Interviewer: Our target is a bacterial methyltransferase domain protein, possibly just one domain of it: MKKFLHVGCGPHNPKRTADIFPPAEWEEVRLDIDANVKPDIVGDITDMAAVAAAEYDALFSSHNLEHLYAHQVPLALAEFFRVLKSGGYAIIRVPNIQEVAEEVAKGNLEGLLYTAPAGQIAAIDILYGFRPSVAAGNYFMAHKTAFTPQTLGMKLVSIGFKDVKLRRDSPYGMEAVAYKA

The starting design is a 65-residue minibinder: MSENENEKAKYVLKAVFLDKETGEYLAEVLLKDVDGITLEEAEKIAEERVAAMKGVEAKYIIIEE

In silico complex, binder last:
């Protein structure tokens, strides 16, 4: 059975990963800095001290990296690379800020872009974090950095990944898949 | 990870050039901007283009648009 590390996992929700990592074939190990979501490992993605090098067949990070400062991103990506086995891969999902910037350039900062389960989403929510969450005091939900397909791809290669592929996975969102030799 | 490899899409193919001895980033270049091909075709083009580069280490990036 293959093993994947789900970093920034949030509350347990196996439906979020079952299509990518079918439970019949994959064991999920959940890592999060927030002990209240009851992860298997309480840890910081910039320094995953409890996770050994070359331990996982895959890594999944969804809407996680944008909550770091720009200088912290290389630390997290280096940790993602370190914990993967040779031949392993990372799947990373983040907003595509180029699509958001195009909306702002048309004059649409606060108008509705789409509706998510959590509520109505405007460009400002993607730029700076979902306003209702931040207003409720959940300040770690603020977005502190951003990516385009070009910058994310470059960062992945620079850390040591190969065969980097990026695609649109959702409105204003993108997914990278990258391999460790 | 299984993808829709038979579906045709638009791809931007790039290469990152690295120093062979140190692994240090040297440059990033556009290889090709192509529409109407499969992911497998995009990978083949990207692999052939980086393999033709002598004197440097090159790694590709494939962006589906």
């Amino acid at each position: 059975m293959k093993k994947f590390l789900h970093v920034g996992c949030g509350p347990h929700n196996p439906k979020r990963t079952a299509d990518i990592f079918p439970p019949a074939e994959w064991e999920e190990v959940r890592l999060d800095i927030d002990a209240n979501v009851k992860p298997d490992i309480v840890g910081d993605i910039t320094d995953m001290a409890a996770v050994a090098a070359a331990e996982y067949d895959a890594l999944f990070s969804s809407h996680n990296l944008e909550h770091l400062y720009a200088h912290q991103v290389p630390l997290a990506l280096a940790e993602f690379f370190r914990v993967l086995k040779s031949g392993g891969y990372a799947i990373i999902r983040v907003p595509n800020i180029q699509e958001v910037a195009e909306e702002v350039a048309k004059g649409n900062l606060e108008g509705l872009l789409y509706t998510a389960p959590a509520g109505q989403i405007a460009a400002i929510d993607i730029l700076y974090g979902f306003r209702p969450s931040v207003a409720a005091g959940n300040y770690f939900m603020a977005h502190k950095t951003a990516f385009t397909p070009q910058t994310l791809g470059m960062k992945l290669v620079s850390i040591g990944f190969k065969d980097v592929k990026l695609r649109r996975d959702s409105p204003y969102g993108m997914e990278a898949v990258a391999y460790k030799a | 990870m299984s993808e829709n490899e038979n579906e045709k899409a638009k791809y931007v193919l790039k290469a990152v050039f690295l120093d062979k001895e140190t692994g240090e980033y040297l440059a990033e270049v556009l290889l090709k901007d192509v529409d109407g091909i499969t992911l497998e075709e995009a990978e083949k083009i990207a692999e052939e283009r980086v393999a033709a580069m002598k004197g440097v280490e090159a790694k590709y990036i494939i962006i589906e648009e």

Where does it sit?

Designer: Against a target helix and the strand beside it. Binder residues I62 and E64 form backbone hydrogen bonds with that strand at V164 and L166, while the binder's V16, I61 and I63 meet the helix. Both the structures and the outcomes we discuss are computed predictions about the interface, not measurements.

Interviewer: Each step mutates the best design so far, the template. How does V16F with I63A fare against the start?

Designer: Far worse, by prediction. F16 still meets target M154 and V157, but A63 keeps only L166, losing P149 and Q150. Alanine may leave a gap, or phenylalanine may crowd the helix; this step can't separate them.

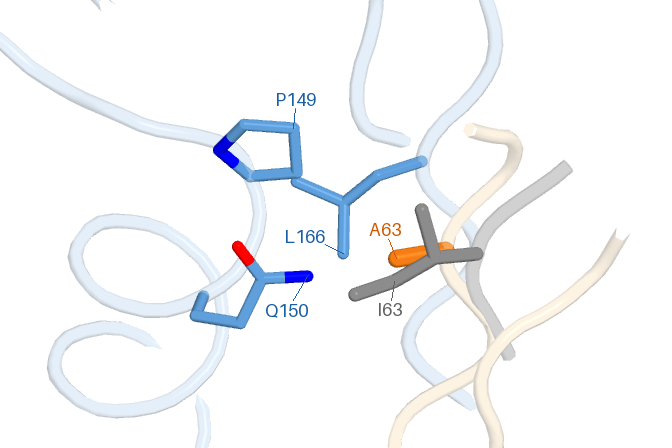
I63A beside target P149, Q150 and L166, with the old side chain gray, the new one orange and target residues blue. Here and below, any dashes link polar atoms that lie close in one sampled model; a bond that most other predictions lack is treated as absent in the text.

Interviewer: Say we put in K14A and E64R. Gain, loss or no real change?

Designer: A large predicted loss. Binder K14 only grazes target Q150, while E64 pairs with L166 and lies against R167. Arginine might repel R167, but the variant has no reliable placement, so there are no new contacts to read.

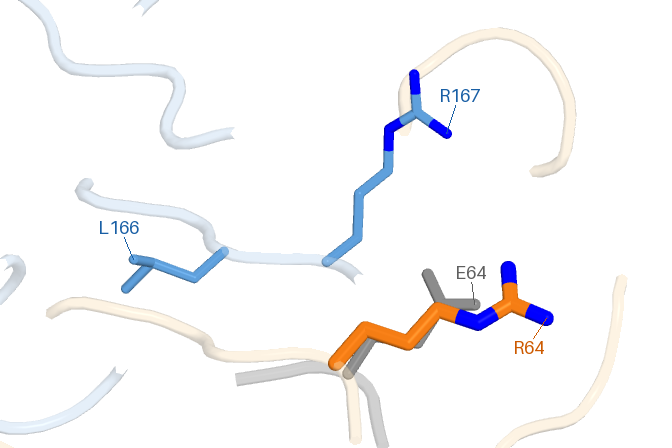
E64R near target L166 and R167, with the variant laid onto the earlier pose.

Interviewer: Does K59R with Y60G bind less well than the template?

Designer: Yes, it is predicted to. Binder K59 hydrogen-bonds to the backbone of target G160, and Y60 to D163. The variant docks differently, with neither new residue holding a contact. Glycine removes the tyrosine side chain and may loosen the strand, though either mutation could be responsible.

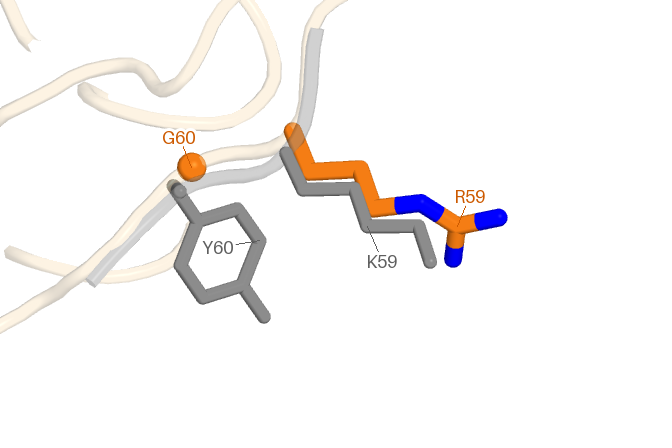
K59R and Y60G, with the old binder laid onto the new pose.

Interviewer: What's the verdict on L26K?

Designer: Unfavourable, with weaker predicted binding, so the start remains the template. Binder L26, on the second strand, has no lasting target contact, and K26 just brushes target V164 in an altered pose. The contacts don't explain the loss.

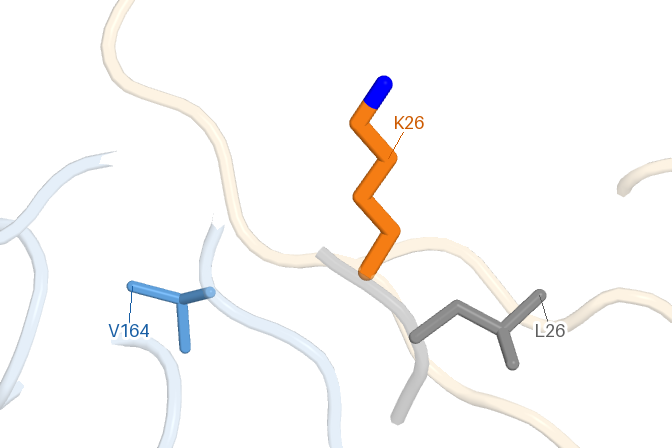
L26K near target V164, with the old binder laid onto the new pose.

Interviewer: How does K14L fare?

Designer: Better in the prediction, and it becomes the template. On the binder's first strand, lysine hardly reaches target Q150, whereas leucine rests against it. Binder A27 and I61 also gain contact with target M154, as Y25 moves from M154 to S158. An uncharged, branched side chain probably lets the sheet settle more snugly on the helix.

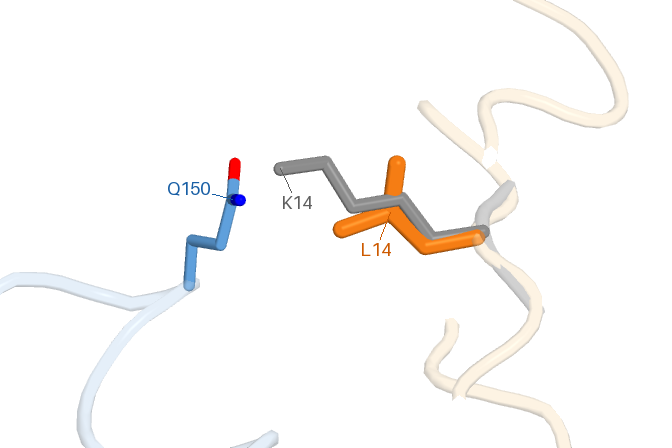
K14L beside target Q150.

Interviewer: Suppose we introduce E3D. Gain, loss or neither?

Designer: No real change is predicted, and the template stays. E3, in the binder's opening loop, forms a salt bridge with target R167 that the shorter aspartate loses. That bridge appears dispensable.

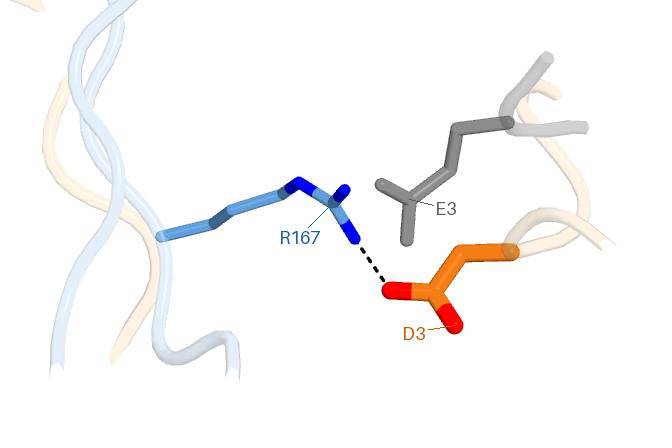
E3D near target R167, with the old binder laid onto the new pose.

Interviewer: Does I62M with E64R bind less well than the template?

Designer: Yes, far less well in the model. Both positions, on the binder's fourth strand, lose their backbone pairing with the target strand, and the binder sits differently. Methionine favours strands less than isoleucine does, and arginine puts positive charge near target R167; either might undo the pairing.

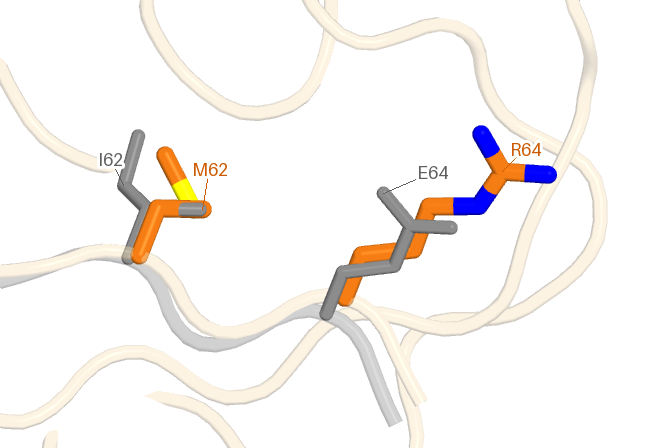
I62M and E64R, with the old binder laid onto the new pose.

Interviewer: What's the verdict on E3K with E64P?

Designer: Strongly unfavourable for predicted binding. The pose changes, both positions lose target R167, and position 64 loses its bond to L166. Proline lacks a backbone amide hydrogen and suits paired strands poorly, while lysine could repel R167. Neither effect is isolated.

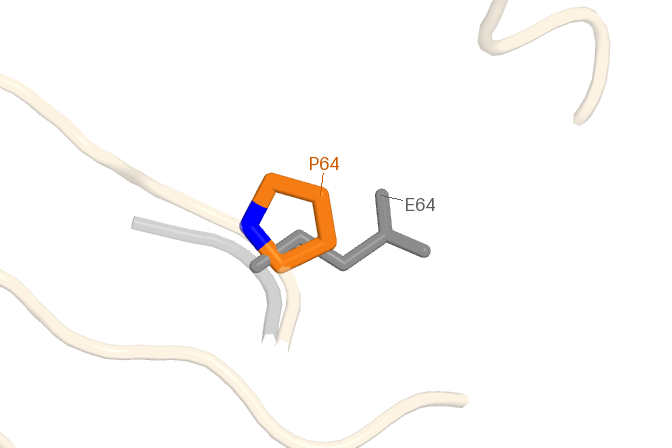
E64P, with the old binder laid onto the new pose.

Interviewer: How does L26R compare with the template?

Designer: It is predicted to fare far worse. Binder L26 skims target M154, and R26 skims V164 in a rearranged complex. Such faint contacts don't account for so large a drop.

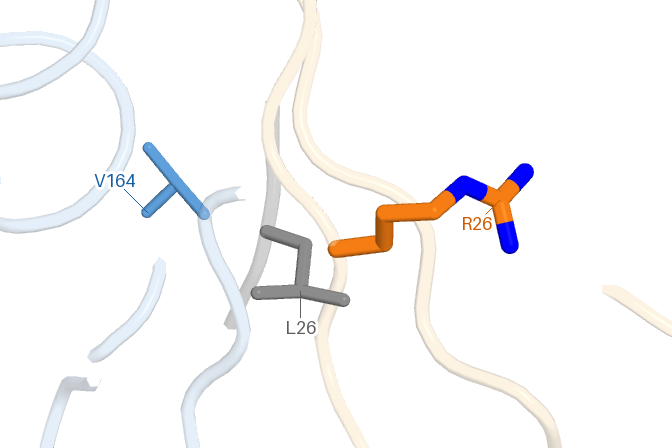
L26R near target V164, with the old binder laid onto the new pose.

Interviewer: Say we make L26K again, now alongside L14. Gain, loss or no real change?

Designer: No real change in computed binding, so it isn't adopted at this step. Lysine brushes target M154 just as leucine does. The same mutation hurts the starting design, so its effect seems to depend on the surrounding sequence.

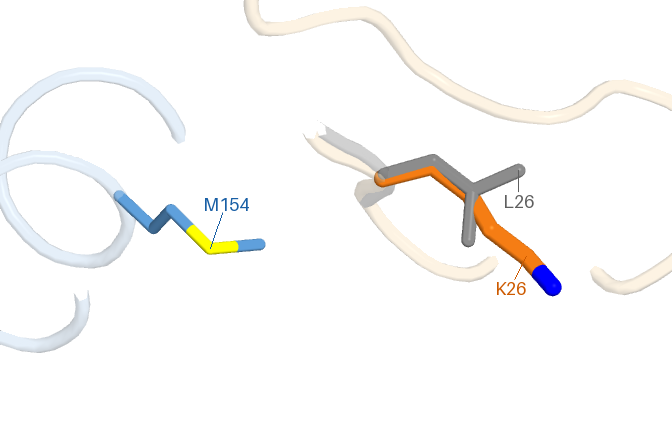
L26K beside target M154.

Interviewer: Does I61K bind less well than the template?

Designer: Yes, predicted binding is far weaker. Binder I61 nestles among target G153, M154, V157 and V164, between helix and strand. Lysine keeps only M154 as the binder shifts. Burying a charge in that nonpolar hollow is probably costly.

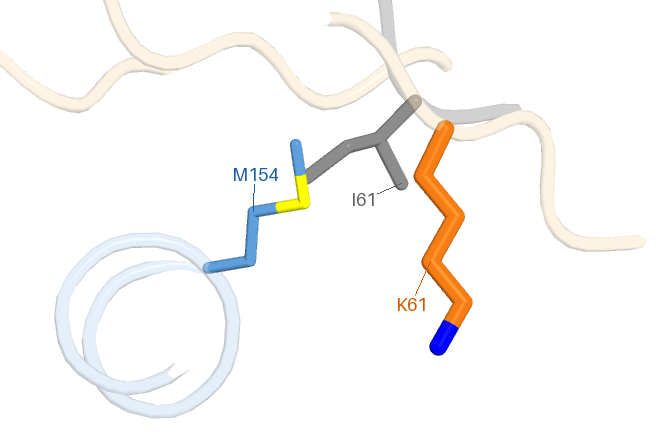
I61K near target M154, with the old binder laid onto the new pose.

Interviewer: What's the verdict on V12T with L26K?

Designer: Favourable: predicted binding improves, and both join L14 in the template. Neither valine nor threonine at binder position 12, on the first strand, holds a target contact, and position 26 still only grazes target M154. Since L26K alone is neutral here, V12T seems to matter, by itself or together with K26. The contacts don't show why.

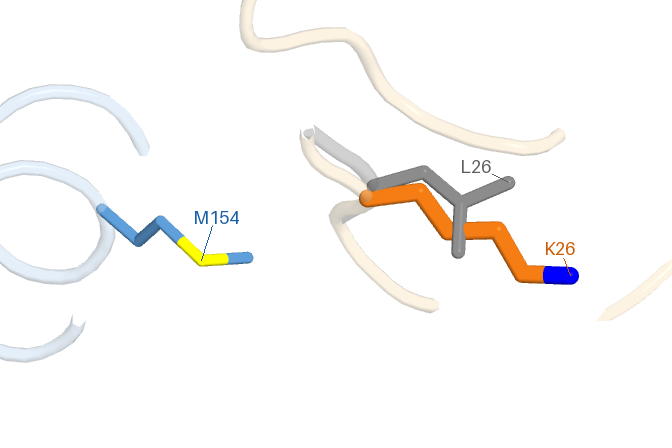
L26K next to target M154.

Interviewer: How does I61L with E64A fare?

Designer: Far worse, by prediction. In a changed pose, L61 retains only M154 of the target's hollow, and A64 loses L166 and R167. The hollow may need isoleucine's shape, or alanine may weaken the binder's strand; the two aren't separated.

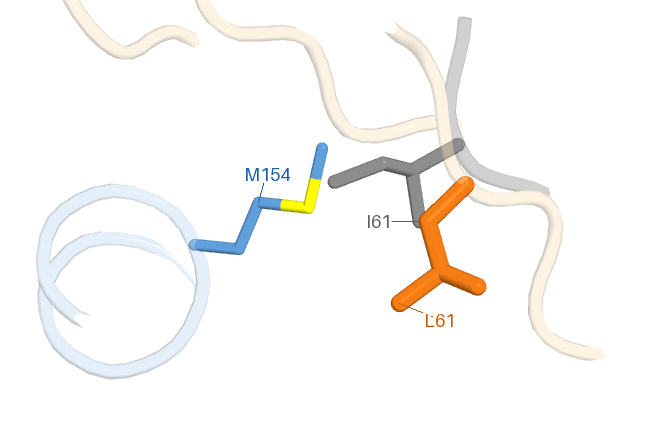
I61L near target M154, with the old binder laid onto the new pose.

Interviewer: Suppose we build in Y60I and I62W. Gain, loss or neither?

Designer: A large computed loss. Binder position 60 gives up its hydrogen bond to target D163, and 62 its pairing with V164 and L166. They land on the helix instead, at Q150 and M154 respectively. Tryptophan's bulk may disfavour the original arrangement, but Y60I could contribute too.

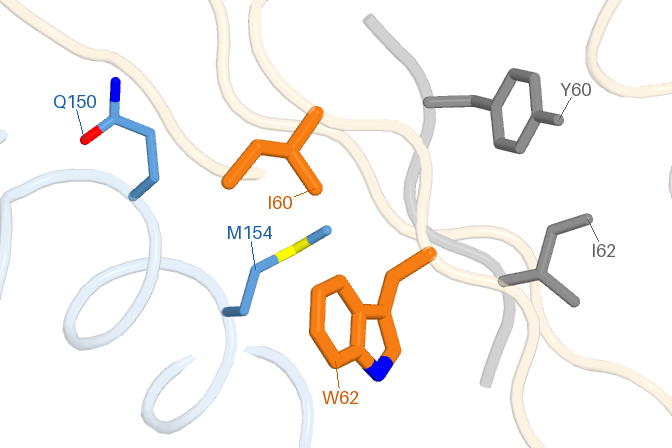
Y60I and I62W near target Q150 and M154, with the old binder laid onto the new pose.

Interviewer: Does Y60W with E64M bind less well than the template?

Designer: No, about as well in the model, so the template stays. W60 loses the hydrogen bond to target D163 but lies against it and K165. M64 keeps the backbone bond to L166 and touches K165 and R167. Meanwhile binder E47 comes near the like-charged D163, and E43 loses its packing against K165. Gains and losses may cancel, and glutamate at 64 is apparently not essential.

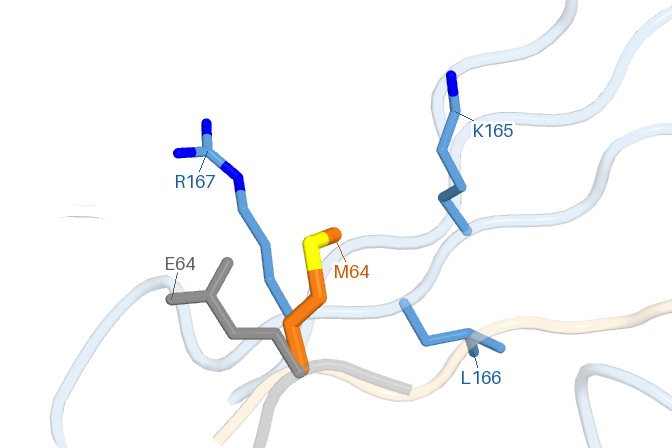
E64M beside target K165, L166 and R167.

Interviewer: What's the verdict on I62E?

Designer: Unfavourable, with far weaker predicted binding. The backbone pairing with target V164 and L166 disappears, and the repositioned glutamate hydrogen-bonds to S158. Although I62 bonds through its backbone, its nonpolar, strand-favouring side chain probably holds that backbone in place.

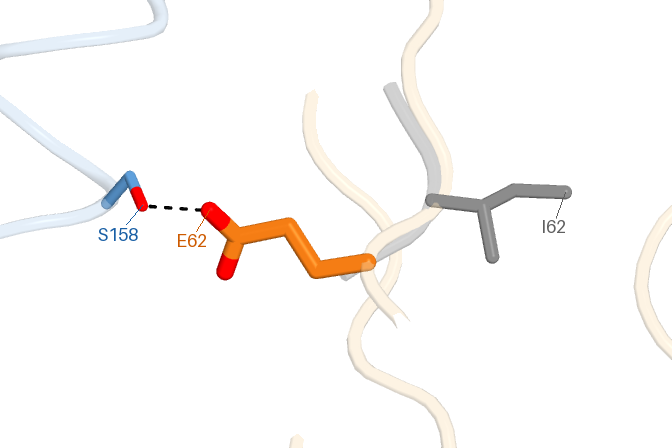
I62E near target S158, with the old binder laid onto the new pose.

Interviewer: How does L14V with E43M fare?

Designer: Worse in the prediction, so neither is kept. The shorter valine scarcely reaches target Q150, and methionine, on the binder's helix, can't make E43's salt bridge with target K165. Either loss could explain it.

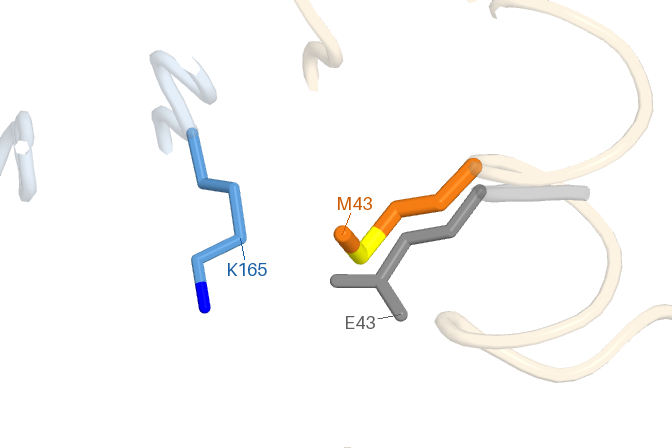
E43M beside target K165.

Interviewer: Which design comes out best overall?

Designer: The one carrying V12T, K14L and L26K, predicted to bind far better than the start, with a confidently modelled interface: MSENENEKAKYTLLAVFLDKETGEYKAEVLLKDVDGITLEEAEKIAEERVAAMKGVEAKYIIIEE

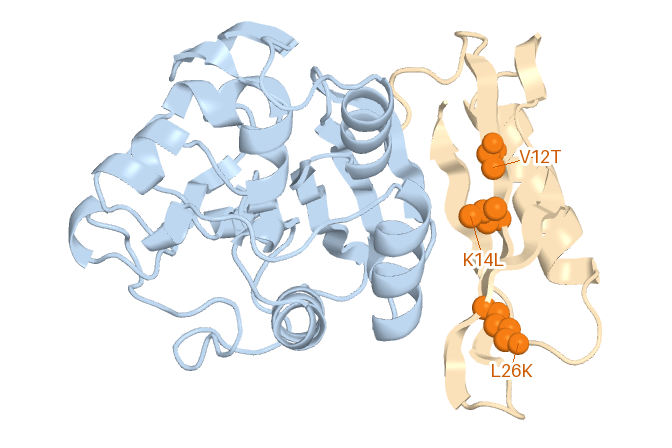
The whole final complex, target pale blue and binder pale orange, with side chains that differ from the start as orange spheres.

Interviewer: So what does this target want from a binder?

Designer: The predictions favour a strand paired with target V164 and L166 through binder positions 62 and 64, with isoleucine at 62 and another at 61 filling the hollow beside the target helix. Position 64 can be glutamate or, at least alongside W60, methionine. They favour leucine at 14 against target Q150, and T12 with K26 for reasons the contacts leave open.

Evidence from paired mutations is less certain, but supports keeping binder V16 and I63 on the helix, K59 by target G160, an aromatic residue at 60 by target D163, and E43 opposite target K165.

The predictions disfavour lysine at 61, glutamate at 62 and arginine at 26. Variants with arginine, proline or alanine at 64, or methionine or tryptophan at 62, also fare far worse, though each carries a second mutation. Above all, they favour preserving the strand pairing while improving the fit against the helix.